# An antibody Fv against a putative LexA family transcriptional regulator

Target, a putative LexA family transcriptional regulator from unclassified Caudoviricetes, possibly a single domain: MQELTQSQQIVLDAIVLLWERQGYPPTQYEIAAETKKSPQATYFTIGILHKKGYIEKHKHKARSIRVMHTNGSENE

Starting Fv: VH: QVQLVQSGAEVKKPGSSVKVSCKASGYTFSSYSIHWVRQAPGQGLEWIGYILIRYGETEYNQNFKDKATITADESTNTAYMELSSLRSEDTAFYFCARSRIFPRYWGQGTTVTVSS VL: DIQLTQSPSSLSASVGDRVTMSCKSSQSLDAWNDFPVALAWYQQKPGKAPKLLIYWADKLKSGVPSRFSGSGSGTDFTLTISSLQPEDIATYYCHQSSPQRTFGGGTKLEIK

Numbering is sequential along each chain. Binder residues carry the prefix VH or VL, and unprefixed residues belong to the target. All structures and outcomes here are model predictions, not experimental results.

The site includes a helical stretch bearing D13, V16, L17, W19, E20 and R21, a strand bearing R66 and V67, and a tail running from M68 to the acidic E74 and E76. VH mainly faces the helix and tail, while VL meets W19, the strand and nearby loops. Each variant is built on and compared with the incumbent, the best design so far.

## The strand and the helix

For VL W56S, the computation gives far weaker binding. The CDR-L2 tryptophan lies against W19 and R66 and hydrogen-bonds to the backbone at R66 and V67. With serine, no reliable binding geometry emerges, which suggests that the broad indole is an anchor a small polar group cannot replace.

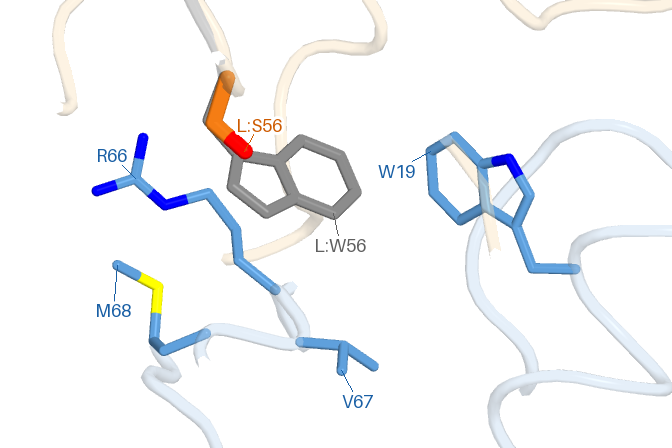
VL W56S laid onto the earlier design's pose near W19, R66 and V67, with the old side chain gray, the new one orange and target residues blue. Only one of the repeated predictions is pictured each time, with dashes for its possible hydrogen bonds; some don't hold up in repeat predictions, and the text doesn't count them.

VH L52I has a neutral predicted influence on binding. This CDR-H2 side chain trades contact with E20 for L17, and elsewhere the salt bridge from VL D34 to K61 disappears. An aliphatic group of the same size appears to serve equally well.

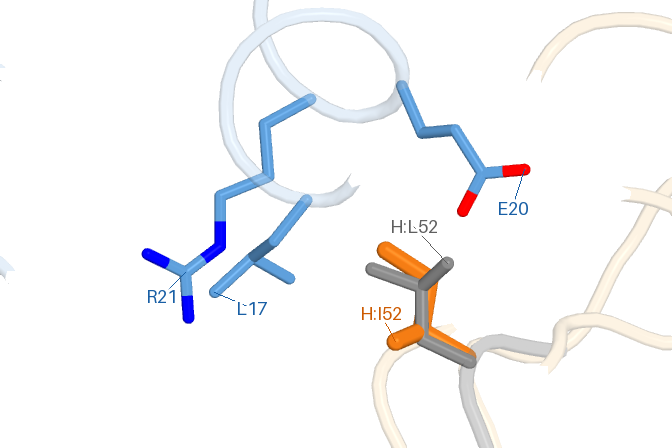
VH L52I beside L17, E20 and R21.

## The tail and its surroundings

With VH Y32H, modelled binding stays about level with the incumbent. The CDR-H1 tyrosine rests against T70 and E74 and hydrogen-bonds to both, whereas histidine only grazes E76. Those bonds seem to be worth little, perhaps because water competes for them.

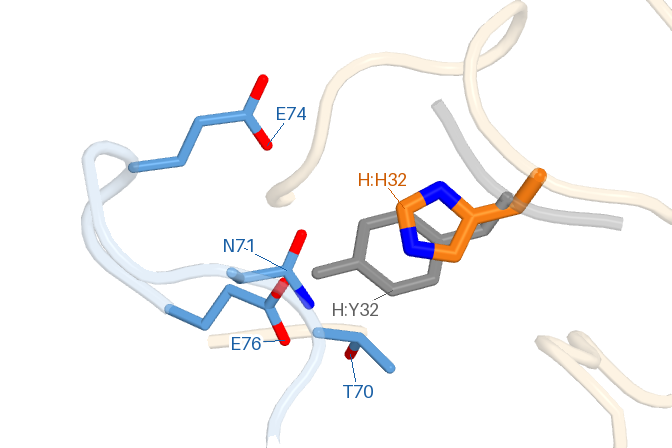
VH Y32H near T70, E74 and E76.

VL K61R is predicted to be neutral for binding. The CDR-L2 lysine has no lasting contact with the target. Arginine keeps the charge and just brushes E76, which VH Y105 now also touches, to no evident benefit.

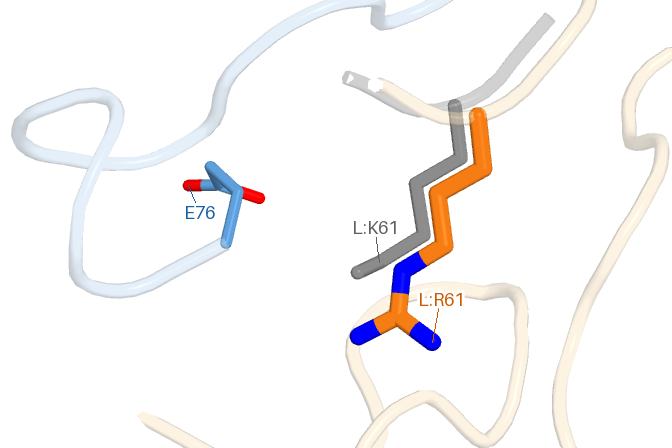
VL K61R near E76.

The variant VL P36I + VL A38Y + VL K61E is expected to bind more loosely. In CDR-L1, isoleucine retains the proline's contacts with P25 and R66 and exchanges S64 for W19. Tyrosine keeps the alanine's contact with W19 and adds hydrogen bonds to it and to the G23 backbone, while the glutamate stays unengaged. However, the Fv shifts, and E74 loses its bonds to VH Y32 and VH R98. Crowding by the tyrosine is one possible cause, but no mutation is isolated.

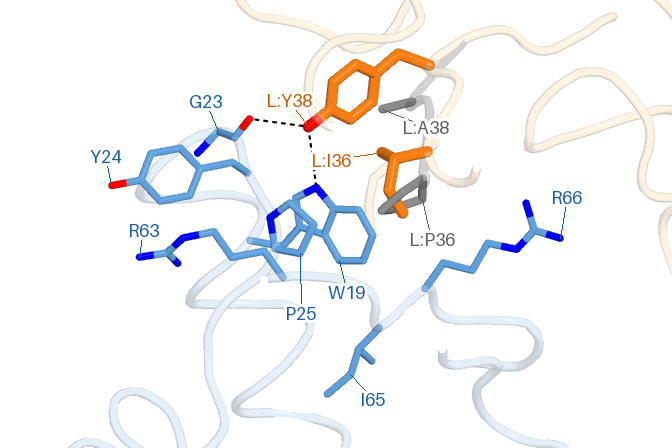
VL P36I and VL A38Y near W19, G23, P25 and R66.

VH Y105H + VL Y55W + VL S62T yields a comparable predicted binder. The CDR-H3 histidine gives up a hydrogen bond to the N75 backbone. The framework tryptophan loses the tyrosine's bond to the M68 backbone but covers both M68 and T70, and the CDR-L2 threonine lets go of E76. Either these contacts matter little or the changes cancel.

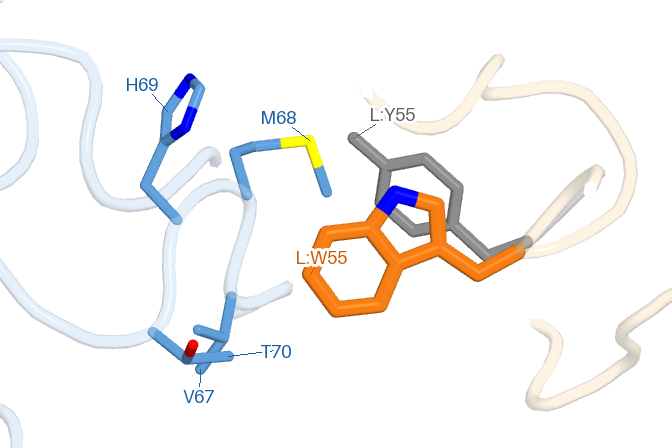
VL Y55W beside M68 and T70.

For VH Y32R, the computation gives tighter binding, and this variant becomes the incumbent. Arginine keeps contact with T70, releases E74 and forms a salt bridge with D13, while VH R100 withdraws from D13 and V16. VH R54 and VH Y55 gain contacts with L17 and E34, respectively. A long cation, reaching the helix carboxylate as neither tyrosine nor histidine does, plausibly seats the heavy chain better.

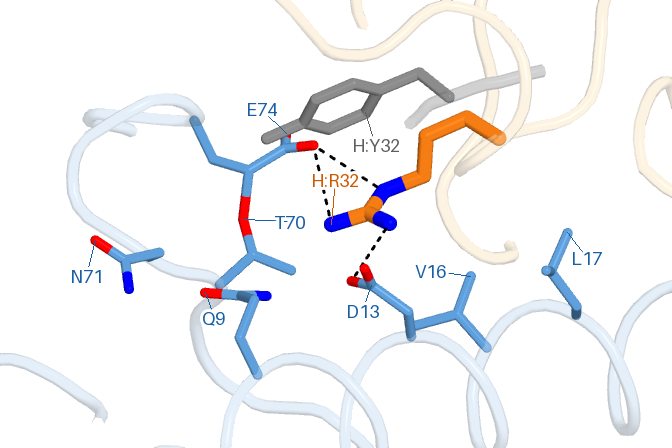
VH Y32R among D13, T70 and E74.

VH R100K has little predicted influence on binding. Both CDR-H3 side chains lie against T70, with arginine hydrogen-bonding to the M68 backbone and lysine to T70 itself. Neither forms a salt bridge in this setting, so the guanidinium seems to offer nothing special.

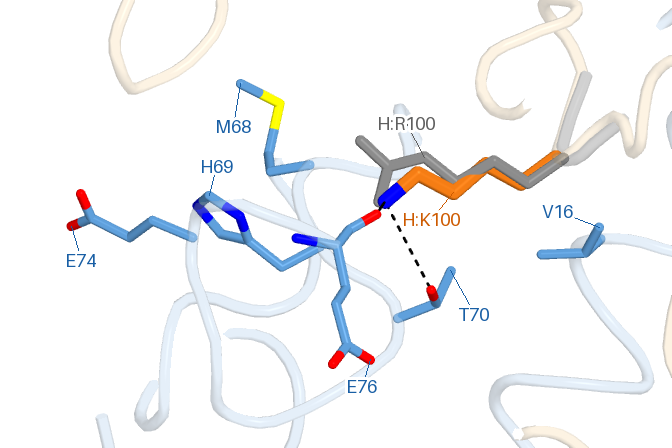
VH R100K near V16, M68 and T70.

## The helix face and flanking loops

With VH L52W, modelled binding deteriorates sharply. Leucine sits against E20 and R21 in the incumbent, but tryptophan turns to V16 and L17. VH Y50 loses its bond to the E20 backbone, and VH R54 and VH Y55 lose contact with L17 and R21, respectively. Since isoleucine also moves toward L17 without penalty, the likely problem is bulk that unsettles the neighboring residues.

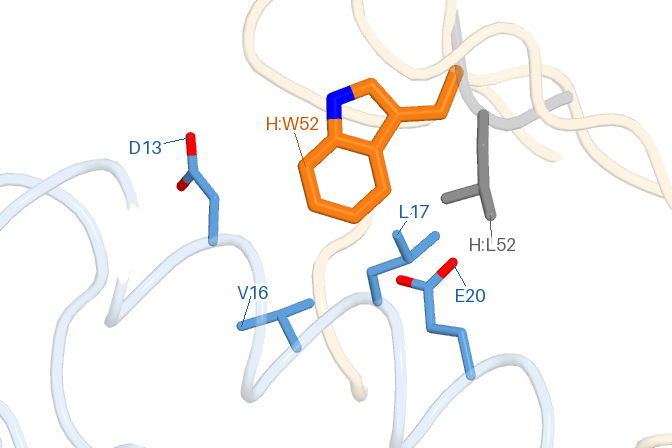
VH L52W near V16, L17 and E20, with the old binder laid onto the new pose.

VH S31Q + VH I101F + VL W56L is predicted to be strongly destabilizing for binding. In the incumbent, the serine skims D13 and L17, while the CDR-H3 isoleucine and the tryptophan both lie against W19. The variant has no dependable docked structure. Losing the indole could suffice, judging from VL W56S, although the other mutations may contribute.

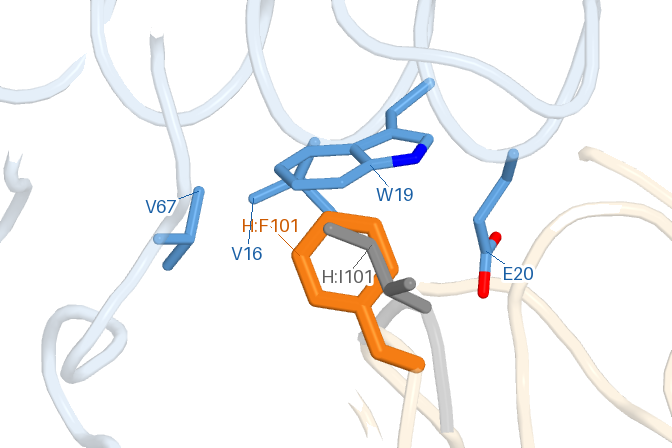
VH I101F near V16, W19, E20 and V67.

The VH G26S variant is expected to bind more loosely. The CDR-H1 glycine stays clear of the target and serine scarcely reaches E74, so direct contacts do not explain the loss. Glycine may permit a loop conformation that serine strains, which would fit the contacts lost by VH R54 and VH Y55 at L17, R21 and E34.

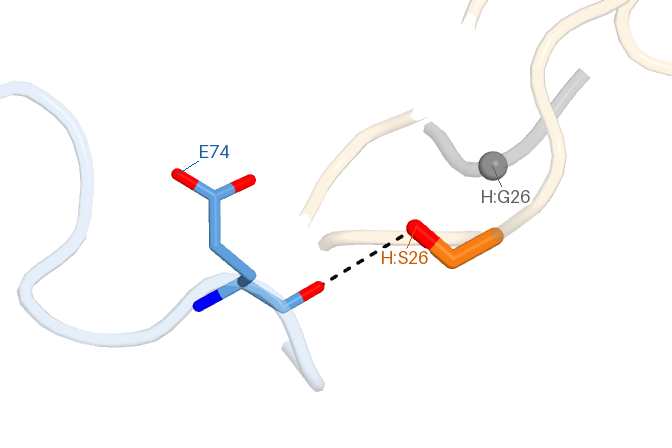
VH G26S near E74.

VH R104K yields a predicted binder on a par with the incumbent. The CDR-H3 arginine touches E76 and hydrogen-bonds to its backbone, whereas lysine bonds to the E74 backbone. The tail, probably flexible, seems to accept either arrangement.

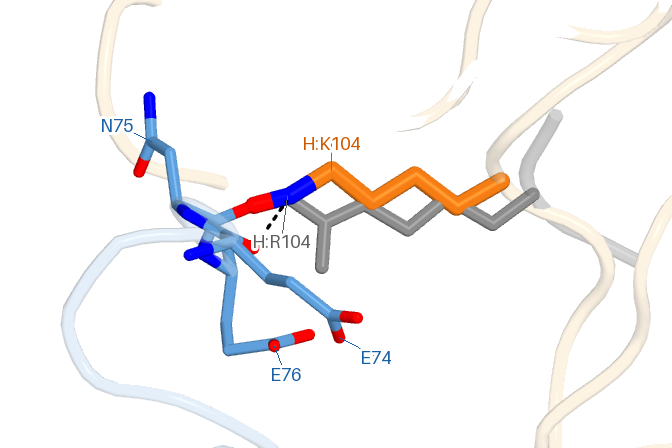
VH R104K beside E74, N75 and E76.

For VH Y55R + VL F35P + VL P36G, the computation gives far weaker binding. The CDR-H2 tyrosine lies against R21 and hydrogen-bonds to E34. In CDR-L1, phenylalanine covers H58, S64 and R66, and proline also meets R66. No credible pose is found for the variant. It removes aromatic surface, puts a cation near R21 and alters the loop's backbone preferences, and any of these could be responsible.

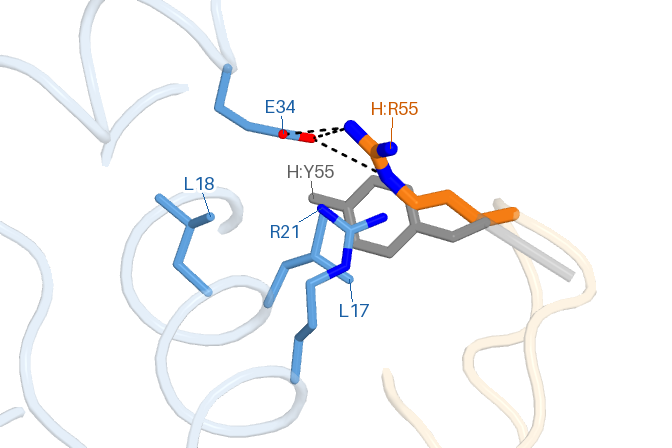
VH Y55R near L17, R21 and E34.

VL F35Y is predicted to leave binding essentially unaffected. Tyrosine stays against R66 but loses H58 and S64. The aromatic ring beside the arginine may be the useful feature, with the hydroxyl adding no net advantage.

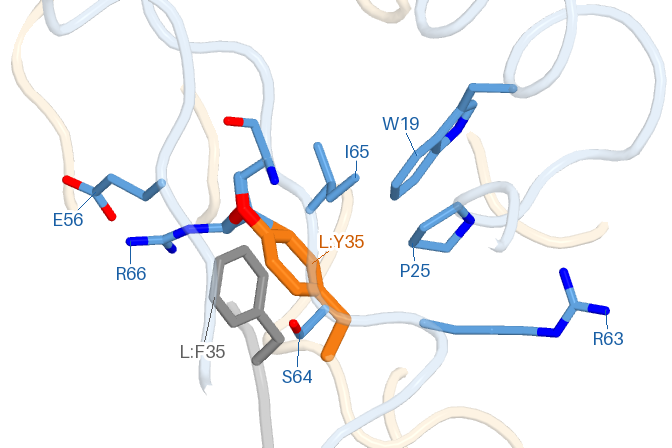
VL F35Y near E56, S64 and R66.

With VH S30G + VH R32K + VL S97G, modelled binding deteriorates. Lysine preserves the D13 salt bridge but lacks the arginine's contact with T70. The glycines give up faint contacts, with L17 in CDR-H1 and with W19 and G23 in CDR-L3, and may loosen their loops. The causes cannot be separated, but keeping the salt bridge is not enough to protect this variant.

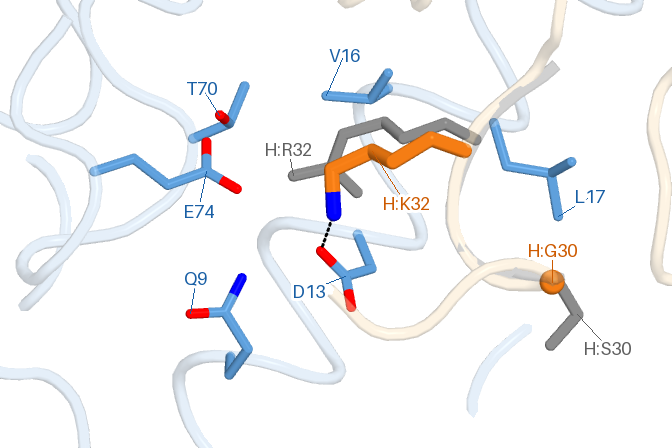
VH R32K and VH S30G near D13, L17 and T70.

## Where helix, strand and tail meet

VL S62N is predicted to be neutral for binding. Neither serine nor asparagine engages the target persistently here, probably because both are too short. A new contact between VL P99 and G23 makes no apparent difference.

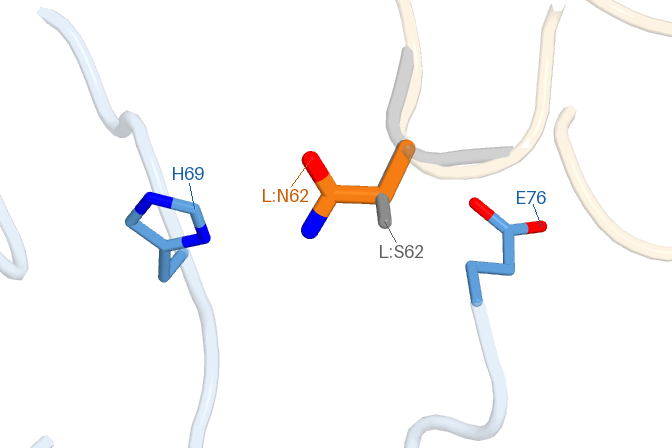
VL S62N near H69 and E76.

The VH R100Y variant is expected to bind more tightly and becomes the incumbent. Tyrosine forgoes the bond to the M68 backbone and spreads across V16, V67 and T70, while VH I101 gains a backbone hydrogen bond to E20. A ring probably suits this largely nonpolar patch better than the charged tip of arginine or lysine.

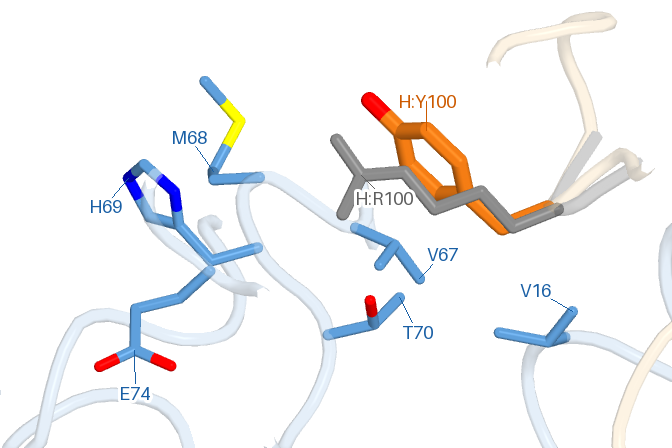
VH R100Y against V16, V67 and T70.

VH R104N + VL P36I + VL S62R yields a stronger predicted binder and is carried forward. Asparagine releases E76, and isoleucine keeps the proline's contacts with W19, P25 and S64 but not R66. Where serine only skirts N75, arginine hydrogen-bonds to H69 and lies against H69 and E74. Its length and charge may suit the acidic tail, but no mutation can be credited alone, and VL P36I also appears in an earlier variant predicted to bind less well.

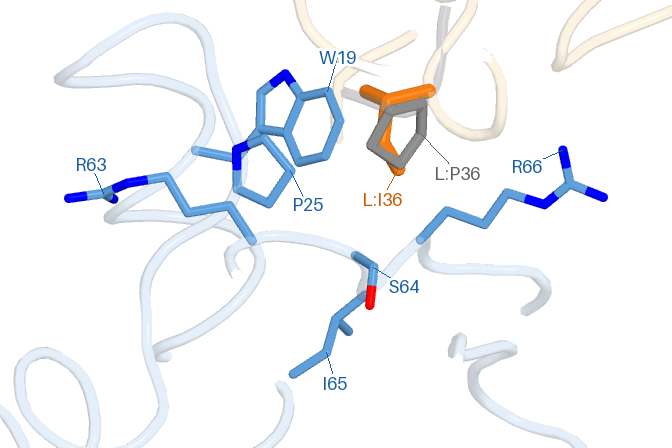
VL P36I beside W19, P25 and S64.

## The assembled interface

This last variant is the best overall, combining VH Y32R + VH R100Y + VH R104N + VL P36I + VL S62R. It has a confidently modelled interface and is predicted to bind far better than the starting Fv.

Final Fv: VH: QVQLVQSGAEVKKPGSSVKVSCKASGYTFSSRSIHWVRQAPGQGLEWIGYILIRYGETEYNQNFKDKATITADESTNTAYMELSSLRSEDTAFYFCARSYIFPNYWGQGTTVTVSS VL: DIQLTQSPSSLSASVGDRVTMSCKSSQSLDAWNDFIVALAWYQQKPGKAPKLLIYWADKLKRGVPSRFSGSGSGTDFTLTISSLQPEDIATYYCHQSSPQRTFGGGTKLEIK

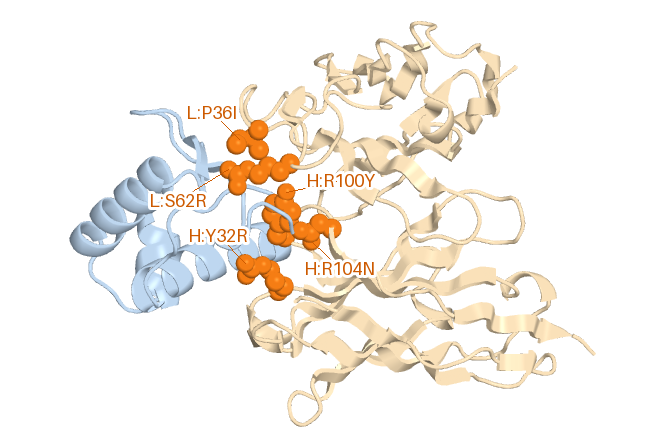
The final complex, with the target pale blue, the binder pale orange and side chains that differ from the start as orange spheres.

The predictions favor large rings on the target's nonpolar surfaces: tryptophan at VL 56 against W19 and R66, tyrosine at VH 100 over V16, V67 and T70, and phenylalanine or tyrosine at VL 35 beside R66. They favor arginine at VH 32, pairing with D13 while touching T70, and a medium aliphatic side chain at VH 52. VH S33, VH Y50 and VL R101 bond to E20 in both the starting and final models, and VH E57 pairs with R21, although no variant mutates these positions.

Conservative changes facing the tail are predicted to matter little, and the advantage of arginine at VL 62 is seen only in combination. The predictions argue against shrinking VL W56, placing a bulky ring at VH 52 or replacing VH G26 with serine. More tentatively, they discourage combinations that introduce glycine or proline into the contact loops.